# A nanobody interface with a Staphylococcus XRE family transcriptional regulator

Target regulator: MTPIKEIIEAIEKLFEKETGYKIAKNSGLPYQTVQDLRNGKASLSDARFRTIIKLYEYQRSLENKEDK

Starting nanobody: QVQLVESGGALVQPGGSLRLSCAASGFDFGNGRFRWYRQAPGKEREWVAAILIINGRTTYEDSVKGRFTISRDDARNTVYLQMNSLKPEDTAVYYCAADSMDDPDYDEDDDAYAHWGQGTQVTVSS

Co-folded model of the target and the binder:
């Protein structure tokens, strides 16, 4: 599995495990940007790389929490 | 009125297979996000798999990836969960949940806007 595909898969799992509100708040992305991606109105493969980075960084922060 | 009806739960031996069904009515199926959850006795409900109907994106929890497959039949407004290589750890009540992309998604959990079925029991016993 390539590193890019791993990142995309992690973000897709994030979309199913967290609300759009929490993702937007903690990633620093606009709410509608997050929801368009979460709901398939916009494609992750077409998203700006900085959007992917912000989503992935949030997902990683959840994986690194001891309480999780 | 939205209804989700799960079926297909049964008692099976380890290594066996089952297919669960989630029939949806009163709902714009083509704009739906469907998820399967499961809850084992004494444990919190956990997400298992999801499908986004508009583009077919599927997502799986790590412990079921490669063994479970979520799919749909648009003509019957039905989502399936094909479960292969079943383990005793898969024993749980399985729930179908759905929401629409047209609904507001403004709370800490999607549960406030999600519709839930009543659940179907899957038991994997040696």
């Amino acid at each position: 599995m390539t590193p890019i595909k791993e990142i995309i898969e992690a973000i897709e799992k994030l979309f199913e495990k967290e609300t759009g509100y929490k993702i937007a708040k903690n990633s620093g992305l606009p709410y509608q940007t997050v929801q368009d991606l979460r709901n398939g109105k916009a494609s992750l493969s077409d998203a700006r790389f900085r959007t992917i980075i912000k989503l992935y960084e949030y997902q990683r922060s959840l994986e690194n929490k001891e309480d999780k | 009125q939205v209804q989700l009806v799960e079926s297909g739960g049964a008692l099976v031996q380890p290594g066996g297979s089952l297919r669960l069904s989630c029939a949806a009515s009163g709902f714009d199926f083509g704009n739906g996000r469907f998820r399967w959850y499961r809850q084992a006795p004494g444990k919190e409900r956990e997400w298992v798999a999801a499908i986004l109907i508009i583009n077919g994106r599927t997502t799986y929890e790590d412990s079921v990836k490669g063994r479970f497959t979520i799919s749909r039949d648009d003509a019957r407004n039905t989502v399936y969960l094909q479960m292969n290589s079943l383990k005793p750890e898969d024993t749980a009540v399985y729930y179908c949940a759905a929401d629409s992309m047209d609904d507001p998604d403004y709370d800490e959990d999607d549960d406030a806007y999600a519709h839930w079925g009543q659940g179907t029991q899957v038991t994997v016993s040696s």

The site combined a charged target helix, carrying Glu12, Lys13 and Glu16, with the stretch from Leu37 to Gly40. The nanobody, numbered sequentially here, met it with all three CDR loops and several framework residues. All structures and binding outcomes were computed predictions, not measurements.

## The loops around target Arg38 and Asn39

Step 1. The predicted effect of R35N, L52T and D105M on binding was a large reduction. Binder Arg35 had sat near target Arg38 and Leu52 against target Asn39, while Asp105 had no regular partner. The variant could not be placed reliably, leaving the cause unresolved.

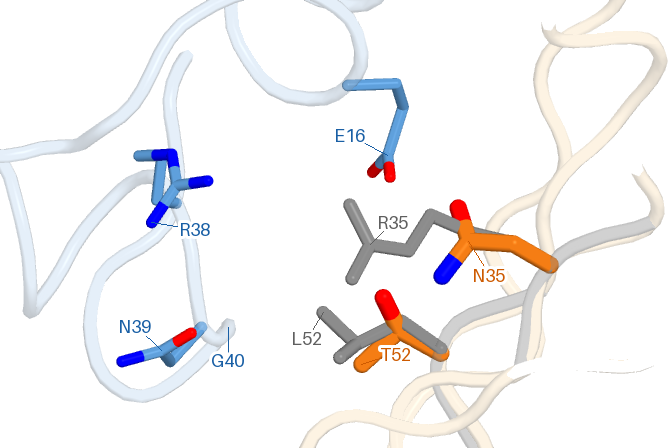
R35N and L52T overlaid on the parent pose near target Glu16, Arg38 and Asn39, with old side chains gray, new ones orange and target residues blue. Dashes in these pictures mark polar contacts in a single prediction; a bond that most other predictions lack is treated as absent in the text.

Step 2. M101V and D107Y made for a better predicted binder, which became the parent sequence. In CDR3, Val101 stayed against target Asn39 and added a backbone hydrogen bond to target Lys41. Tyr107 rested on target Tyr31, where aspartate had made no lasting contact. Either gain could have helped.

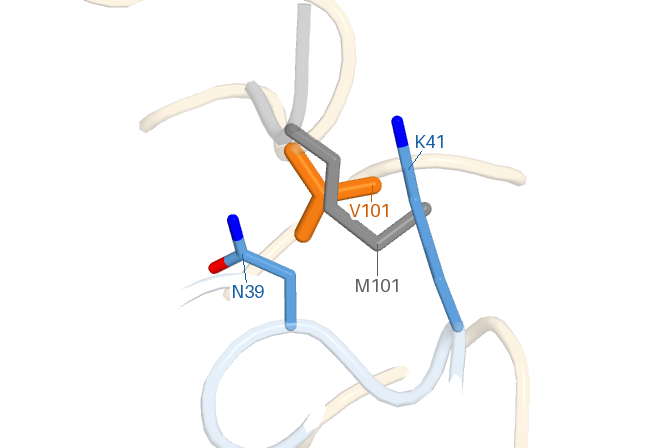
M101V beside target Asn39 and Lys41.

Step 3. R33F and R57Y greatly hindered predicted binding, and no dependable pose emerged. CDR1 Arg33 had hydrogen-bonded to target Asn39. CDR2 Arg57 had paired with target Glu16 and bonded to the backbone of target Leu37 and Arg38. Aromatic rings probably could not reproduce this polar network.

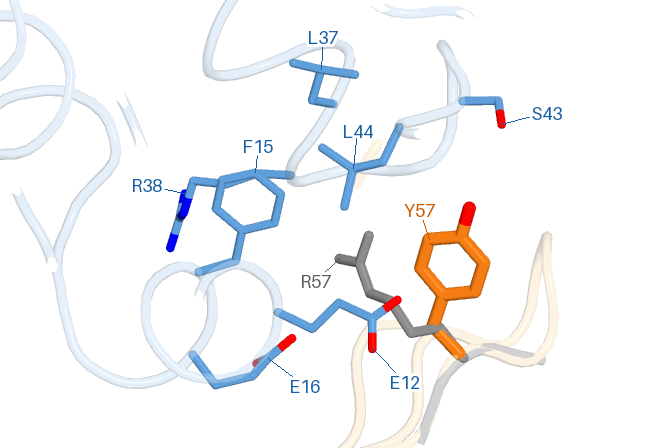
R57Y overlaid on the parent pose near target Glu12, Glu16, Leu37 and Arg38.

Step 4. With L52R and Y107D, modelled binding came out far weaker than for the parent sequence. The substitutions put a long, charged side chain where binder Leu52 had met target Asn39, and removed the ring that had touched target Tyr31. The resulting pose was too uncertain to interpret.

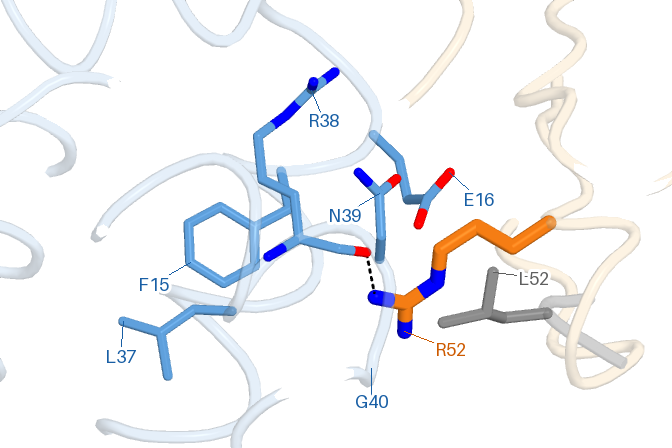
L52R near target Glu16, Arg38 and Asn39.

Step 5. R57K and D105M pushed predicted binding downward. Binder Lys57 formed a salt bridge with target Glu12 but lacked arginine's backbone bonds and its bridge to target Glu16, suggesting that charge alone was insufficient. Binder position 105 also lost its faint contact with target Tyr31 and Gln35.

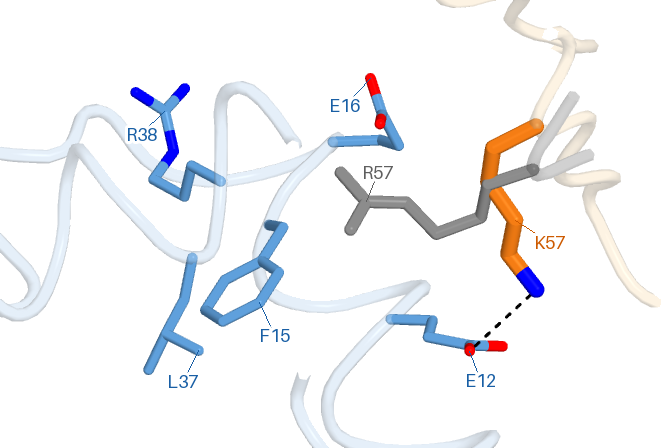
R57K among target Glu12, Glu16, Leu37 and Arg38.

Step 6. The computed effect of R57S, T59E and D110K was a large drop in binding, with no reliable pose. Serine probably lacked the reach of binder Arg57. Repulsion was also plausible, with binder Glu59 placed near target Glu12 and Glu16, and Lys110 replacing a salt-bridge partner of target Arg38.

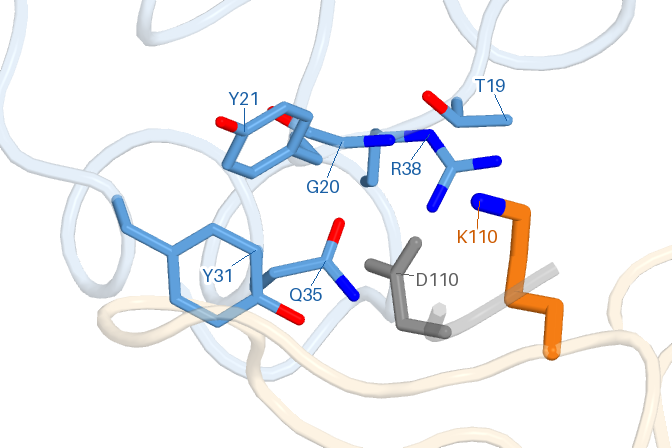
D110K overlaid on the parent pose near target Gln35 and Arg38.

Step 7. R33F, R35L and D105K made for a much worse predicted binder, whose placement was uncertain. Both CDR1 arginines had lain near the like-charged target Arg38. Any relief from removing them may have been outweighed by losing their hydrogen bond to target Asn39 and salt bridge to target Glu16.

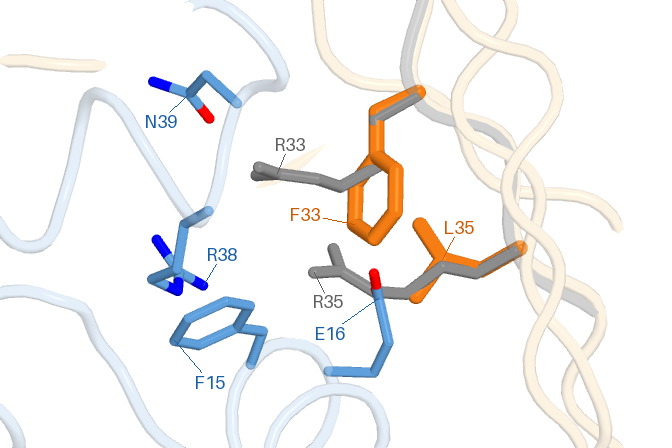
R33F and R35L overlaid on the parent pose near target Glu16, Arg38 and Asn39.

## Along CDR3

Step 8. Y107R, D110T and D111E helped predicted binding and were carried forward. Binder Arg107 made a backbone hydrogen bond to target Thr19, Thr110 lay against target Glu18 and Thr19, and Glu111 had no consistent partner. Both aspartates' salt bridges to target Arg38 disappeared, but binder Arg33 gained one to target Glu16 and packed against Glu16 and Arg38. The benefit may have come from this broader rearrangement.

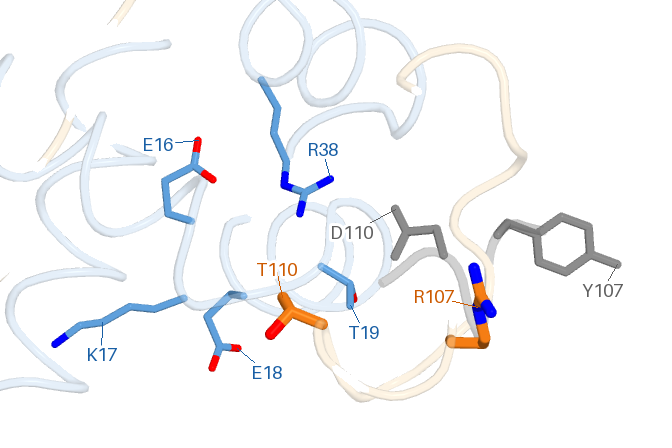
D110T and Y107R near target Glu18, Thr19 and Arg38, with the old binder overlaid on the new pose.

Step 9. With D99F and S100N, predicted binding came out stronger, and both were kept. Neither position steadily touched the target before or after. Binder Arg35 gained packing on target Glu16, while Arg57 lost its bridge to that residue and Thr110 left target Glu18. These contacts did not clearly explain the gain.

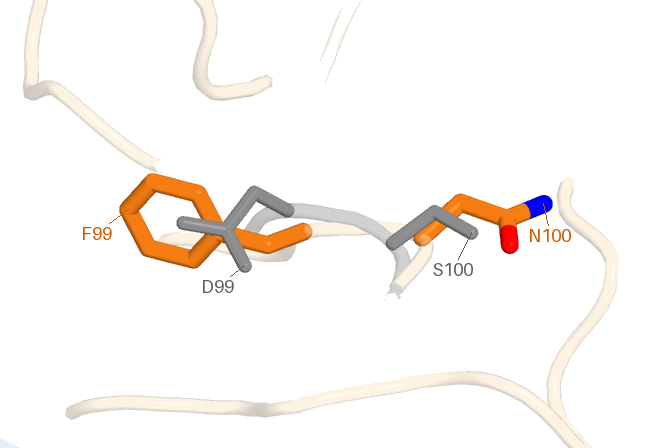
D99F and S100N, with no target residue close enough to draw.

Step 10. L52D and V101I pushed modelled binding sharply downward, leaving no trustworthy pose. Both binder positions had rested on target Asn39. Replacing leucine with a short, charged group seemed harsher than slightly enlarging valine, but their effects were not separated.

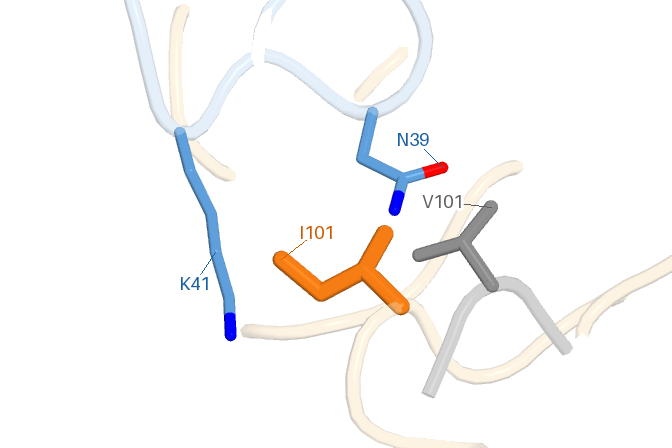
V101I beside target Asn39 and Lys41.

Step 11. The predicted effect of T110E was an improvement, and it entered the parent sequence. Threonine had only grazed target Thr19. Glutamate packed against it and restored a salt bridge to target Arg38, so its length and charge both appeared useful. Binder Arg107 also gained contact with target Tyr21.

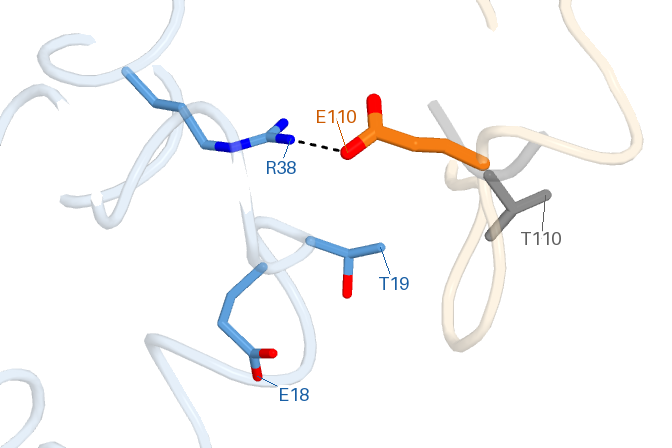
T110E near target Glu18, Thr19 and Arg38.

Step 12. V101Y and D105E made for a worse predicted binder. Tyr101 added hydrogen bonds to target Asn39 and leaned on target Lys41, but binder Asp102 lost its salt bridge to that lysine. Glu105 also lacked aspartate's contact with target Tyr31. These losses may have outweighed the new bonds.

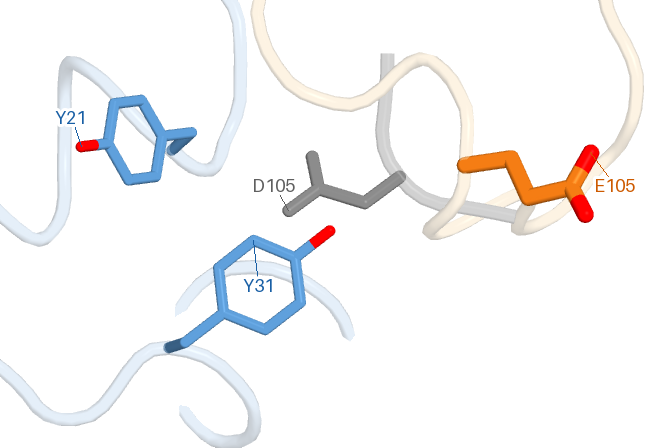
D105E near target Tyr21 and Tyr31.

## CDR1 and CDR2 at the centre of the site

Step 13. R33E and R35Y severely hindered predicted binding, and the pose became unreliable. In the parent sequence, both arginines formed salt bridges with target Glu16. Reversing one charge and removing the other probably left that acid facing repulsion.

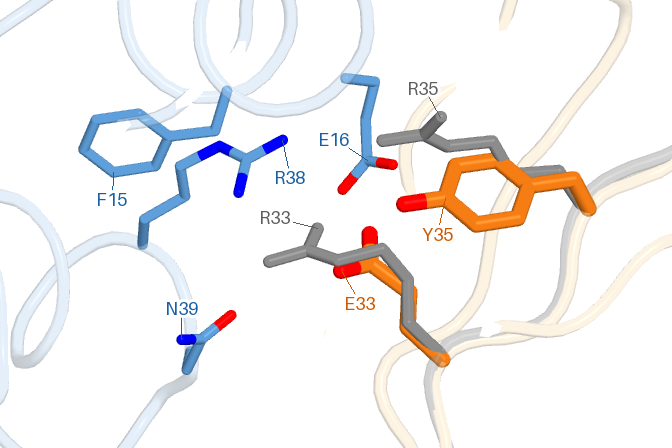
R33E and R35Y overlaid on the parent pose near target Glu16, Arg38 and Asn39.

Step 14. With L52W, computed binding came out far weaker. Tryptophan still touched target Asn39 and bonded to the backbone of target Arg38. However, binder Arg33 lost its own bond to that backbone and its packing on target Glu16 and Arg38, suggesting that the bulky ring had crowded it aside.

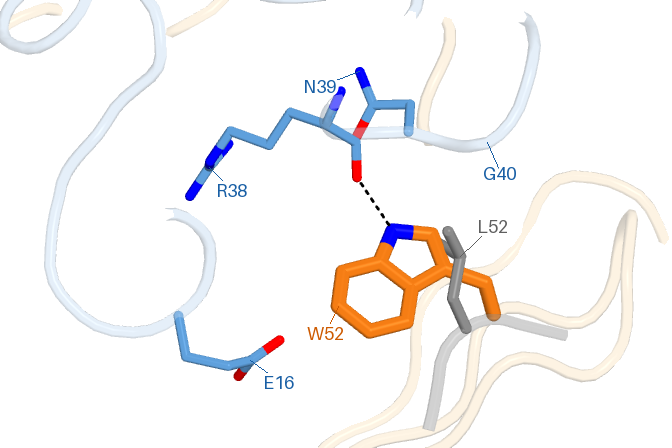
L52W among target Glu16, Arg38, Asn39 and Gly40.

## Around target Tyr21, Lys41 and Glu12

Step 15. E108M left predicted binding about where it was and was not kept. Either CDR3 side chain lay against target Tyr21 and Lys22, so this contact apparently did not need a negative charge.

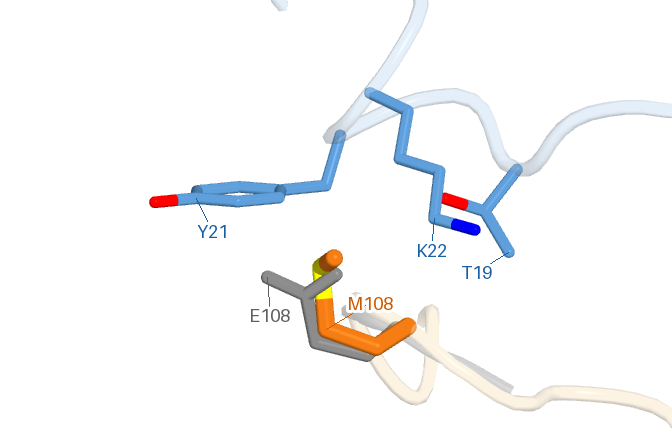
E108M beside target Thr19, Tyr21 and Lys22.

Step 16. The predicted effect of R57Y, D102Y and R107N was a large reduction in binding. Binder Tyr57 only brushed target Glu12 and Ser43, losing arginine's backbone bonds. Binder Tyr102 touched target Lys41 without the former salt bridge. Since binder Asn107 preserved the contacts at its position, the other two substitutions seemed likelier causes.

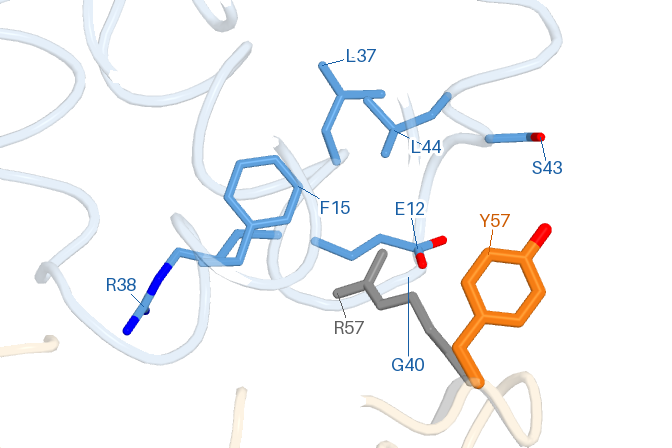
R57Y near target Glu12, Leu37, Arg38 and Ser43.

## The whole interface

The best design came from step 11 and was predicted to bind far better than the start. It differed by D99F, S100N, M101V, D107R, D110E and D111E, all in CDR3.

Final nanobody: QVQLVESGGALVQPGGSLRLSCAASGFDFGNGRFRWYRQAPGKEREWVAAILIINGRTTYEDSVKGRFTISRDDARNTVYLQMNSLKPEDTAVYYCAAFNVDDPDYREDEEAYAHWGQGTQVTVSS

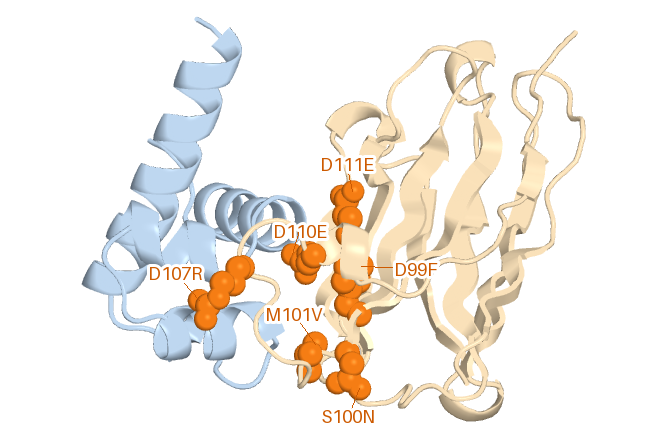
The final complex, with the target pale blue, the binder pale orange and side chains that differ from the start as orange spheres.

The predictions favored binder arginines at 33 and 35 facing target Glu16, and another at 57 reaching the backbone of target Leu37 and Arg38. Modest hydrophobic side chains, binder Leu52 and Val101, suited target Asn39. Acids at binder 110 and 102 paired with target Arg38 and Lys41, although only Glu110 was tested alone. Position 108 accepted glutamate or methionine. Framework Trp47, Asp62 and Lys65 met the charged helix but were never varied.

The clearest thing to avoid was tryptophan's bulk at binder 52. Combined substitutions also argued against polar or charged residues there, against replacing any of the three central arginines, and against placing like charges opposite the target at binder 59 and 110.